Side-chain changes in a minibinder for Rho GTPase-activating protein 21

Target, the Rho-GAP domain of human Rho GTPase-activating protein 21: VRLDDCPPAHTNRYIPLIVDICCKLVEERGLEYTGIYRVPGNNAAISSMQEELNKGMADIDIQDDKWRDLNVISSLLKSFFRKLPEPLFTNDKYADFIEANRKEDPLDRLKTLKRLIHDLPEHHYETLKFLSAHLKTVAENSEKNKMEPRNLAIVFGPTLVRTSEDNMTHMVTHMPDQYKIVETLIQHHDWFF

Starting binder, 63 residues: SSKKEFEAFLEALEQQLYRVPGLSDKKAKEILEEVRNDHDYAKLNKDGLHEIQIQVILNAFMQ

In silico complex, binder last:
Amino acid sequence: VRLDDCPPAHTNRYIPLIVDICCKLVEERGLEYTGIYRVPGNNAAISSMQEELNKGMADIDIQDDKWRDLNVISSLLKSFFRKLPEPLFTNDKYADFIEANRKEDPLDRLKTLKRLIHDLPEHHYETLKFLSAHLKTVAENSEKNKMEPRNLAIVFGPTLVRTSEDNMTHMVTHMPDQYKIVETLIQHHDWFF
Amino acid sequence: SSKKEFEAFLEALEQQLYRVPGLSDKKAKEILEEVRNDHDYAKLNKDGLHEIQIQVILNAFMQ
């Protein structure tokens, strides 16, 4: 399902409801959970939940016991972004993001990244803003949860900043750029958004 | 999707590990051997290789 075709959050129609729910549950229940986002959920539980969500979002009861496993919730969020047909940072801008991250001058790098982010389609921009705010909040609790901006960026970078090209060498050699971009967004959230 | 592709992936991942601050070349090679022994390359696709890379690099930084 394309990002702009997802059922929307009640508070912002540009953000997928599943993204809103997962982020809020992690913020309500998991900010002090050691290794949040690092530990994968049980695959059968994830698949079962995804099948239920595919049947319809209107019947979601977040008080149900299945919505109590933080590792399943965090895995659902990661899987959502991985399965997008158009990646969050878009395929069209992928090369531009990699090139921007490789600028030597720190200010030029930050300015170029900001321009690229603000040029994203509205659903992509708003969802990234929301996710970045969430990851910043998680990182602010890193003394308890042990997930600093870099750790979160390694988890999310390759998933959010990716390309459809089938080039295994680029998949590996671009990963430092992929997570550095996301780390930079988390560290400088207020400047970017 | 072949043994050859998987070995190329591991070689590239090894080079990435050498650039992780504080990780010795010996430890990087040990990590790659564990990855080689723990996975069936015939069952891996691009998503599976992504997950391996994410976990390997994350664990290397969180040593």

The site is largely helical. It includes the target's nonpolar Ile154, Pro158, Met168, Met171, Val172 and Met175, along with the charged Arg38 and Arg82. The binder meets it with helices 1 and 3.

Every structure and binding effect described here is predicted by computation, not measured. Each variant is built on and compared with the reference, the best design so far, which is initially the starting binder.

1. What does Q55D/M62L, in helix 3, do to binding? Predicted affinity decreases sharply. In the reference, Gln55 grazes target Arg38, and Met62 rests against target Arg38 and Asn151. The variant cannot be placed reliably on the target, so it offers no new contacts to interpret, and either mutation could be responsible.

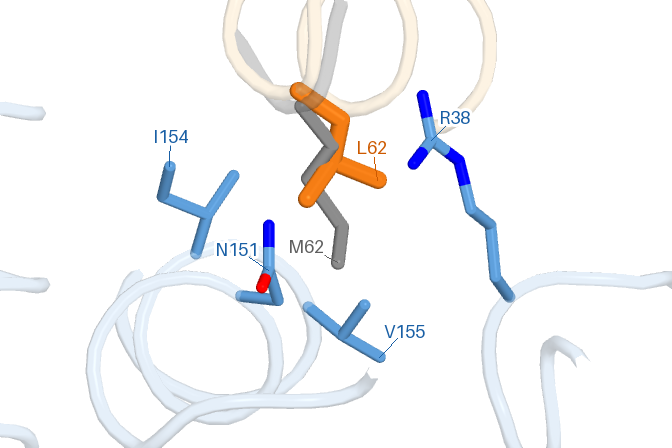
M62L near target Arg38 and Asn151, with the old binder laid onto the new pose, the old side chain gray, the new one orange and target residues blue. In every panel, a dashed line is a polar contact in that particular model; a bond that most other predictions lack is treated as absent in the text.

2. How does L58Y/M62K fare on the same helix? It ranks far lower, with no dependable binding position. Leu58 normally sits against target Arg38, Asn151 and Ile154. Tyrosine may crowd that spot, or Lys62 may be repelled by the arginine, but the pair does not separate these possibilities.

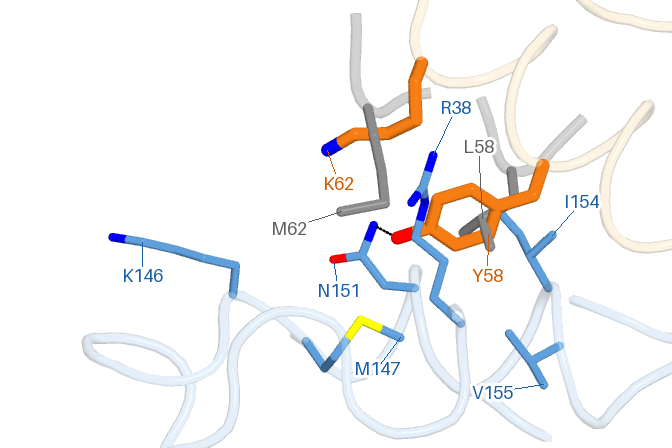
L58Y/M62K with target Arg38, Lys146, Met147, Asn151 and Ile154.

3. What follows from F9W in helix 1? It is predicted to impair binding severely. Phe9 lies against target Met168, Met171 and Val172, whereas Trp9 has no consistent partner and the binder sits differently. The larger ring system probably does not fit where the phenyl ring does.

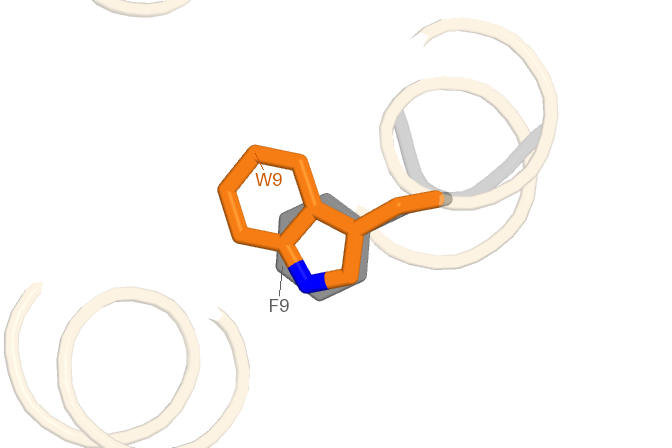
F9W, with the old binder laid onto the new pose.

4. Where does A12L/I54M, with a mutation in each contacting helix, rank? It ranks lower, and the binder shifts. Position 12 trades target Val172 for Met168, while position 54 keeps target Pro158 but loses Ile154. Both replacements are nonpolar, which suggests that shape matters at one or both positions.

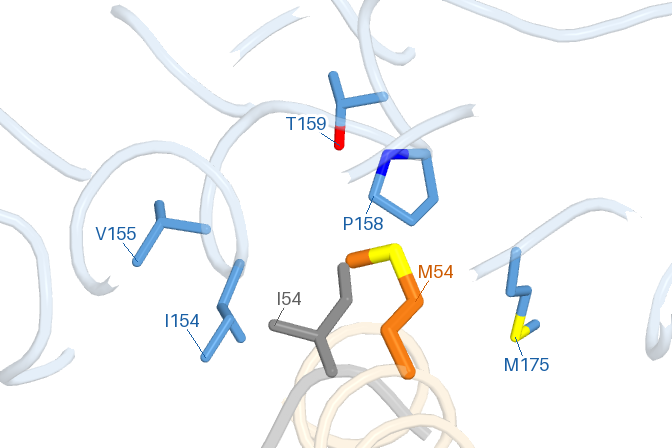
I54M with target Ile154, Val155, Pro158 and Met175.

5. What is the effect of D47E/Q53P in helix 3? The modelled interface deteriorates badly, leaving no trustworthy placement. In the reference, Asp47 only brushes target Arg82, but Gln53 hydrogen-bonds to the backbone of target Val172 and contacts Met175. Proline cannot donate that bond and tends to break helices, making it the likelier, though unproven, cause.

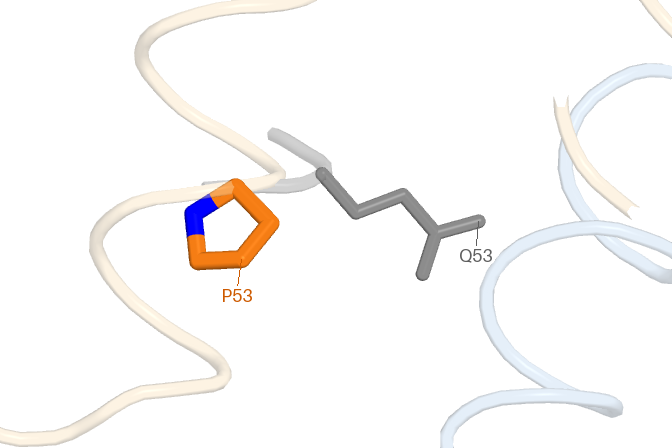
Q53P, with the old binder laid onto the new pose.

6. How does K46R/F61V, also in helix 3, compare? Predicted affinity is about unchanged, and the reference stays. Lys46 hydrogen-bonds to the target backbone at Thr163 and Glu165, while Arg46 merely skims that loop. Val61 keeps target Ile154 but lacks the phenylalanine's reach to Arg150 and Tyr179. New contacts, from Asp47 to target Arg82 and Met62 to target Met147, may offset these losses.

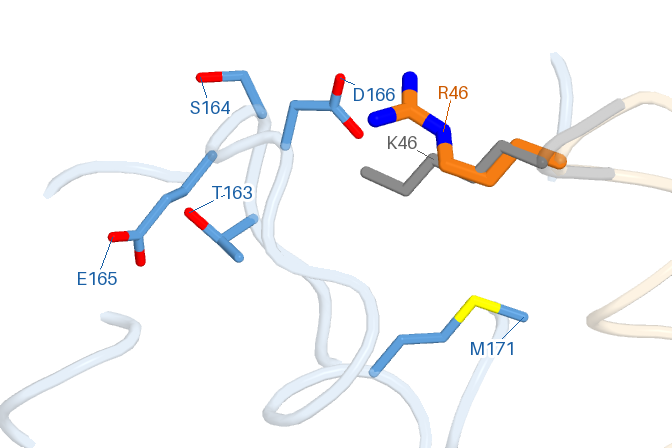
K46R with target Thr163, Ser164, Glu165, Asp166 and Met171.

7. What does Q53M do in helix 3? Predicted affinity increases greatly, and this variant becomes the reference. Met53 gives up the glutamine's hydrogen bond and settles against target Met171 and Met175, while binder Gln16 takes over bonding to the backbone of target Val172. A flexible nonpolar side chain plausibly suits this methionine-rich patch better than an amide, which is costly to withdraw from water.

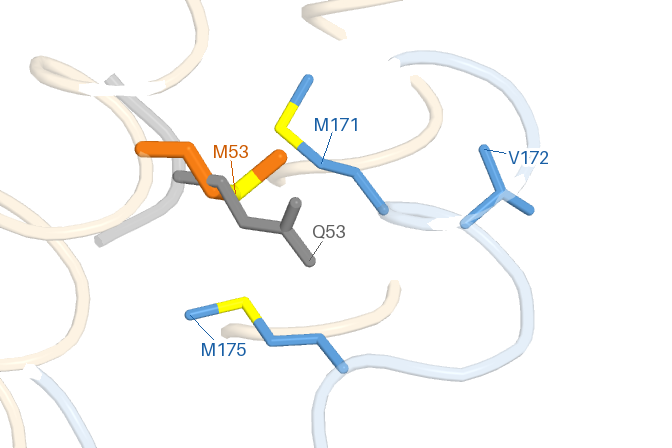
Q53M with target Met171, Val172 and Met175.

8. What happens with F61V alone, now that Met53 is present? The variant ranks lower. Valine again retains only target Ile154, giving up Arg150 and Tyr179, so the lost ring surface is a reasonable explanation. Variant 6 differs at both positions 46 and 53, and its unchanged rank suggests that the cost can be masked or depends on context.

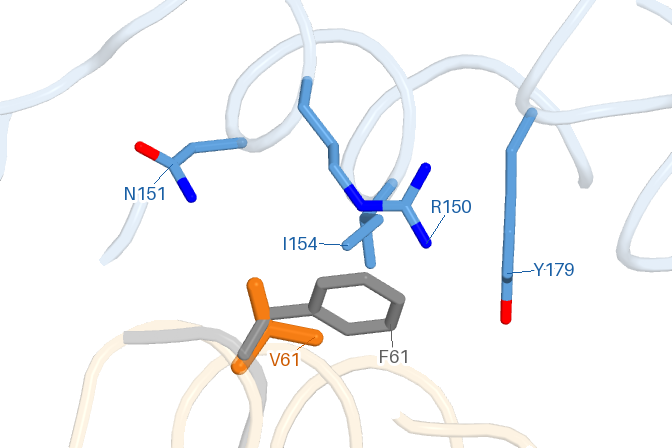
F61V with target Arg150, Asn151, Ile154 and Tyr179.

9. How does the interface respond to E5M/H50W, in helices 1 and 3? The pair is predicted to diminish binding. Position 5 hardly reaches target Met168 either way. His50 contacts target Pro158 and Met171, and Trp50 adds Arg82, Thr159 and Arg162. However, the salt bridge to target Arg82 passes from binder Glu51 to Asp47, and Gln55 loses a hydrogen bond to the backbone of target Arg38. The bulky ring may unsettle its neighbours, though the contacts give no clear explanation.

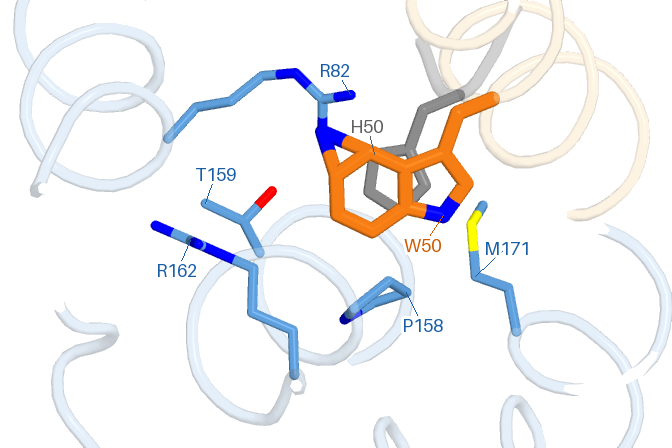
H50W with target Arg82, Pro158, Thr159, Arg162 and Met171.

10. What comes of N59D/F61V, near the end of helix 3? It ranks about level with the reference and is not kept. Val61 again touches only target Ile154, while Asp59 turns the asparagine's hydrogen bond with target Arg38 into a salt bridge. Only N59D separates this design from variant 8, so it appears to repay the valine's cost, probably through that charge pairing.

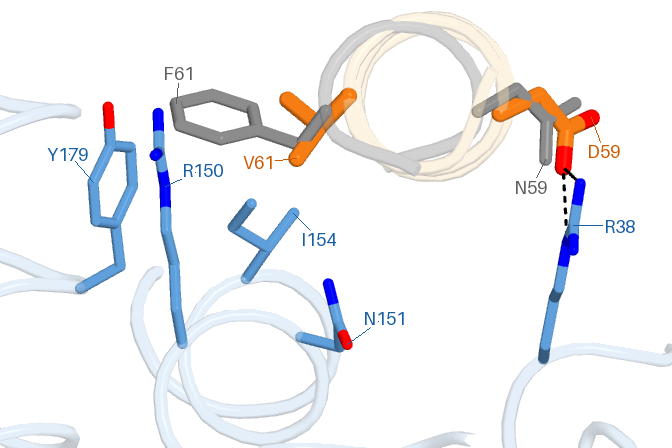
N59D/F61V with target Arg38, Arg150, Ile154 and Tyr179.

11. What does F9Y/Q16K do in helix 1? Predicted affinity decreases steeply, and no credible complex emerges. In the reference, Phe9 contacts target Met168, and Gln16 bonds to the backbone of target Val172 while lying against Met175 and Pro176. An added hydroxyl or positive charge may be poorly accommodated on this nonpolar surface, but their separate effects are unknown.

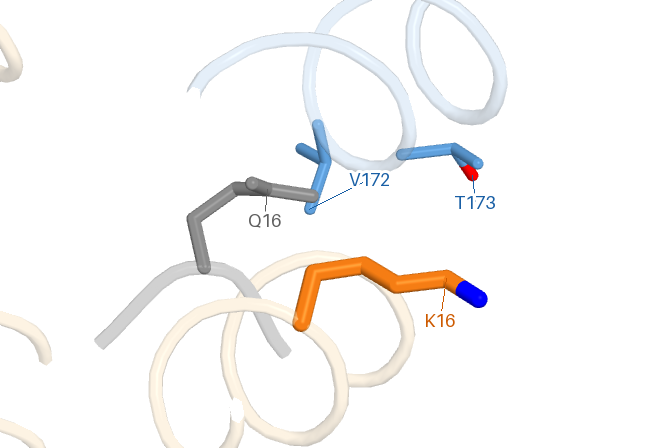
Q16K near target Val172 and Thr173, with the old binder laid onto the new pose.

12. How does S1P/H50L, at the N-terminus and in helix 3, fare? The modelled interface improves, and both mutations join the reference. Leu50 keeps the histidine's contacts with target Pro158 and Met171 and adds Arg82, while binder Met53 now also reaches Pro158. Pro1 grazes target Met168, where serine had no lasting contact. A medium-sized nonpolar residue at position 50 seems the likelier contributor, but no variant tests it alone.

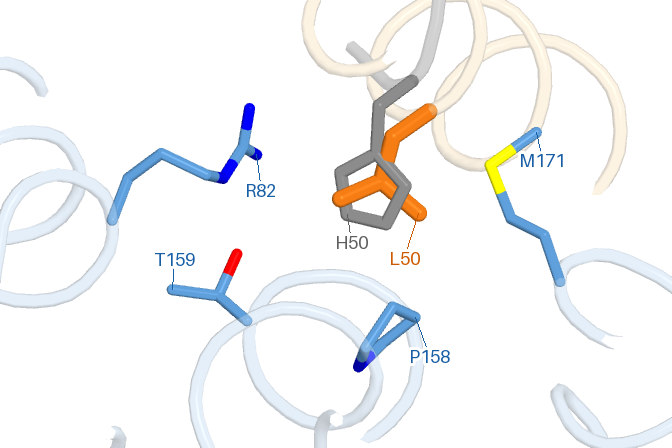
H50L with target Arg82, Pro158, Thr159 and Met171.

13. What is the result of M62W, at the end of helix 3? It is predicted to impair binding. Met62 lies among target Arg38, Lys146, Met147 and Asn151. Trp62 loses Asn151 and extends to target Thr34 and Gly35, while binder Phe61 parts from target Arg150 and Tyr179. The larger side chain seems to gain its contacts at its neighbour's expense.

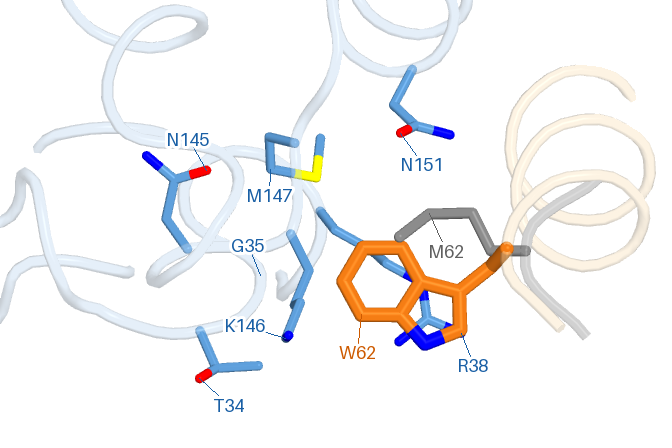
M62W with target Thr34, Gly35, Arg38, Lys146, Met147 and Asn151.

14. Where does E51L/N59D, in helix 3, rank? It ranks slightly higher and becomes the reference. Leu51 exchanges the glutamate's salt bridge with target Arg82 for nonpolar contact, and binder Asp47 also comes to rest against that arginine. Asp59 again forms a salt bridge with target Arg38. A benefit from Asp59 would agree with variant 10, while Leu51's own effect is unresolved.

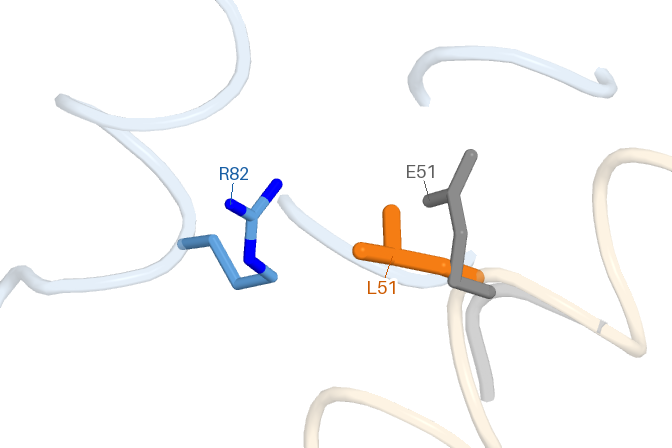
E51L with target Arg82.

The best design is variant 14, which carries S1P/H50L/E51L/Q53M/N59D and ranks far higher than the start, with a confidently predicted interface: PSKKEFEAFLEALEQQLYRVPGLSDKKAKEILEEVRNDHDYAKLNKDGLLLIMIQVILDAFMQ

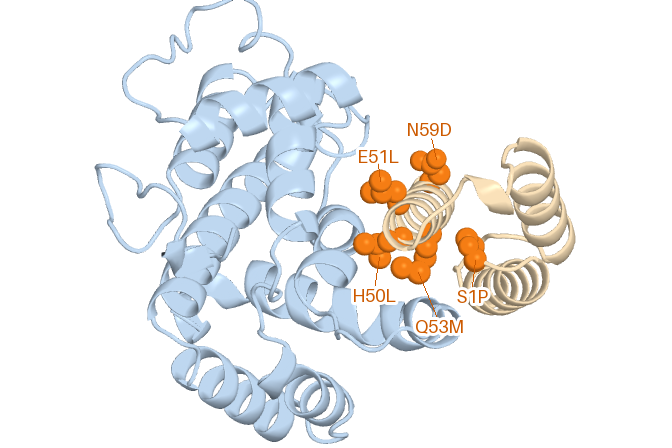
The final complex, with the target pale blue, the binder pale orange and side chains that differ from the start as orange spheres.

For this target, the predictions favor a nonpolar face on binder helix 3, where Leu50, Met53, Ile54, Ile57 and Leu58 cover target Ile154, Val155, Pro158, Met171 and Met175. Methionine at 53 has the clearest support. Toward the helix end, they favor phenylalanine at 61 and flexible methionine at 62. Polar contacts complete the face: Asp59 pairs with target Arg38, Asp47 with target Arg82, and Lys46 with the backbone of target Glu165. On helix 1, they favor keeping Phe9 and, less certainly, small Ala12 and neutral Gln16.

The predictions discourage tryptophan at 9 or 62 and an uncompensated valine at 61. On the weaker evidence of paired mutations, they also discourage proline at 53, tryptophan at 50, tyrosine at 9 or 58, and lysine at 16 or 62. Overall, they favor side chains that fit the nonpolar surface without displacing their neighbours, with acidic partners for the target's Arg38 and Arg82.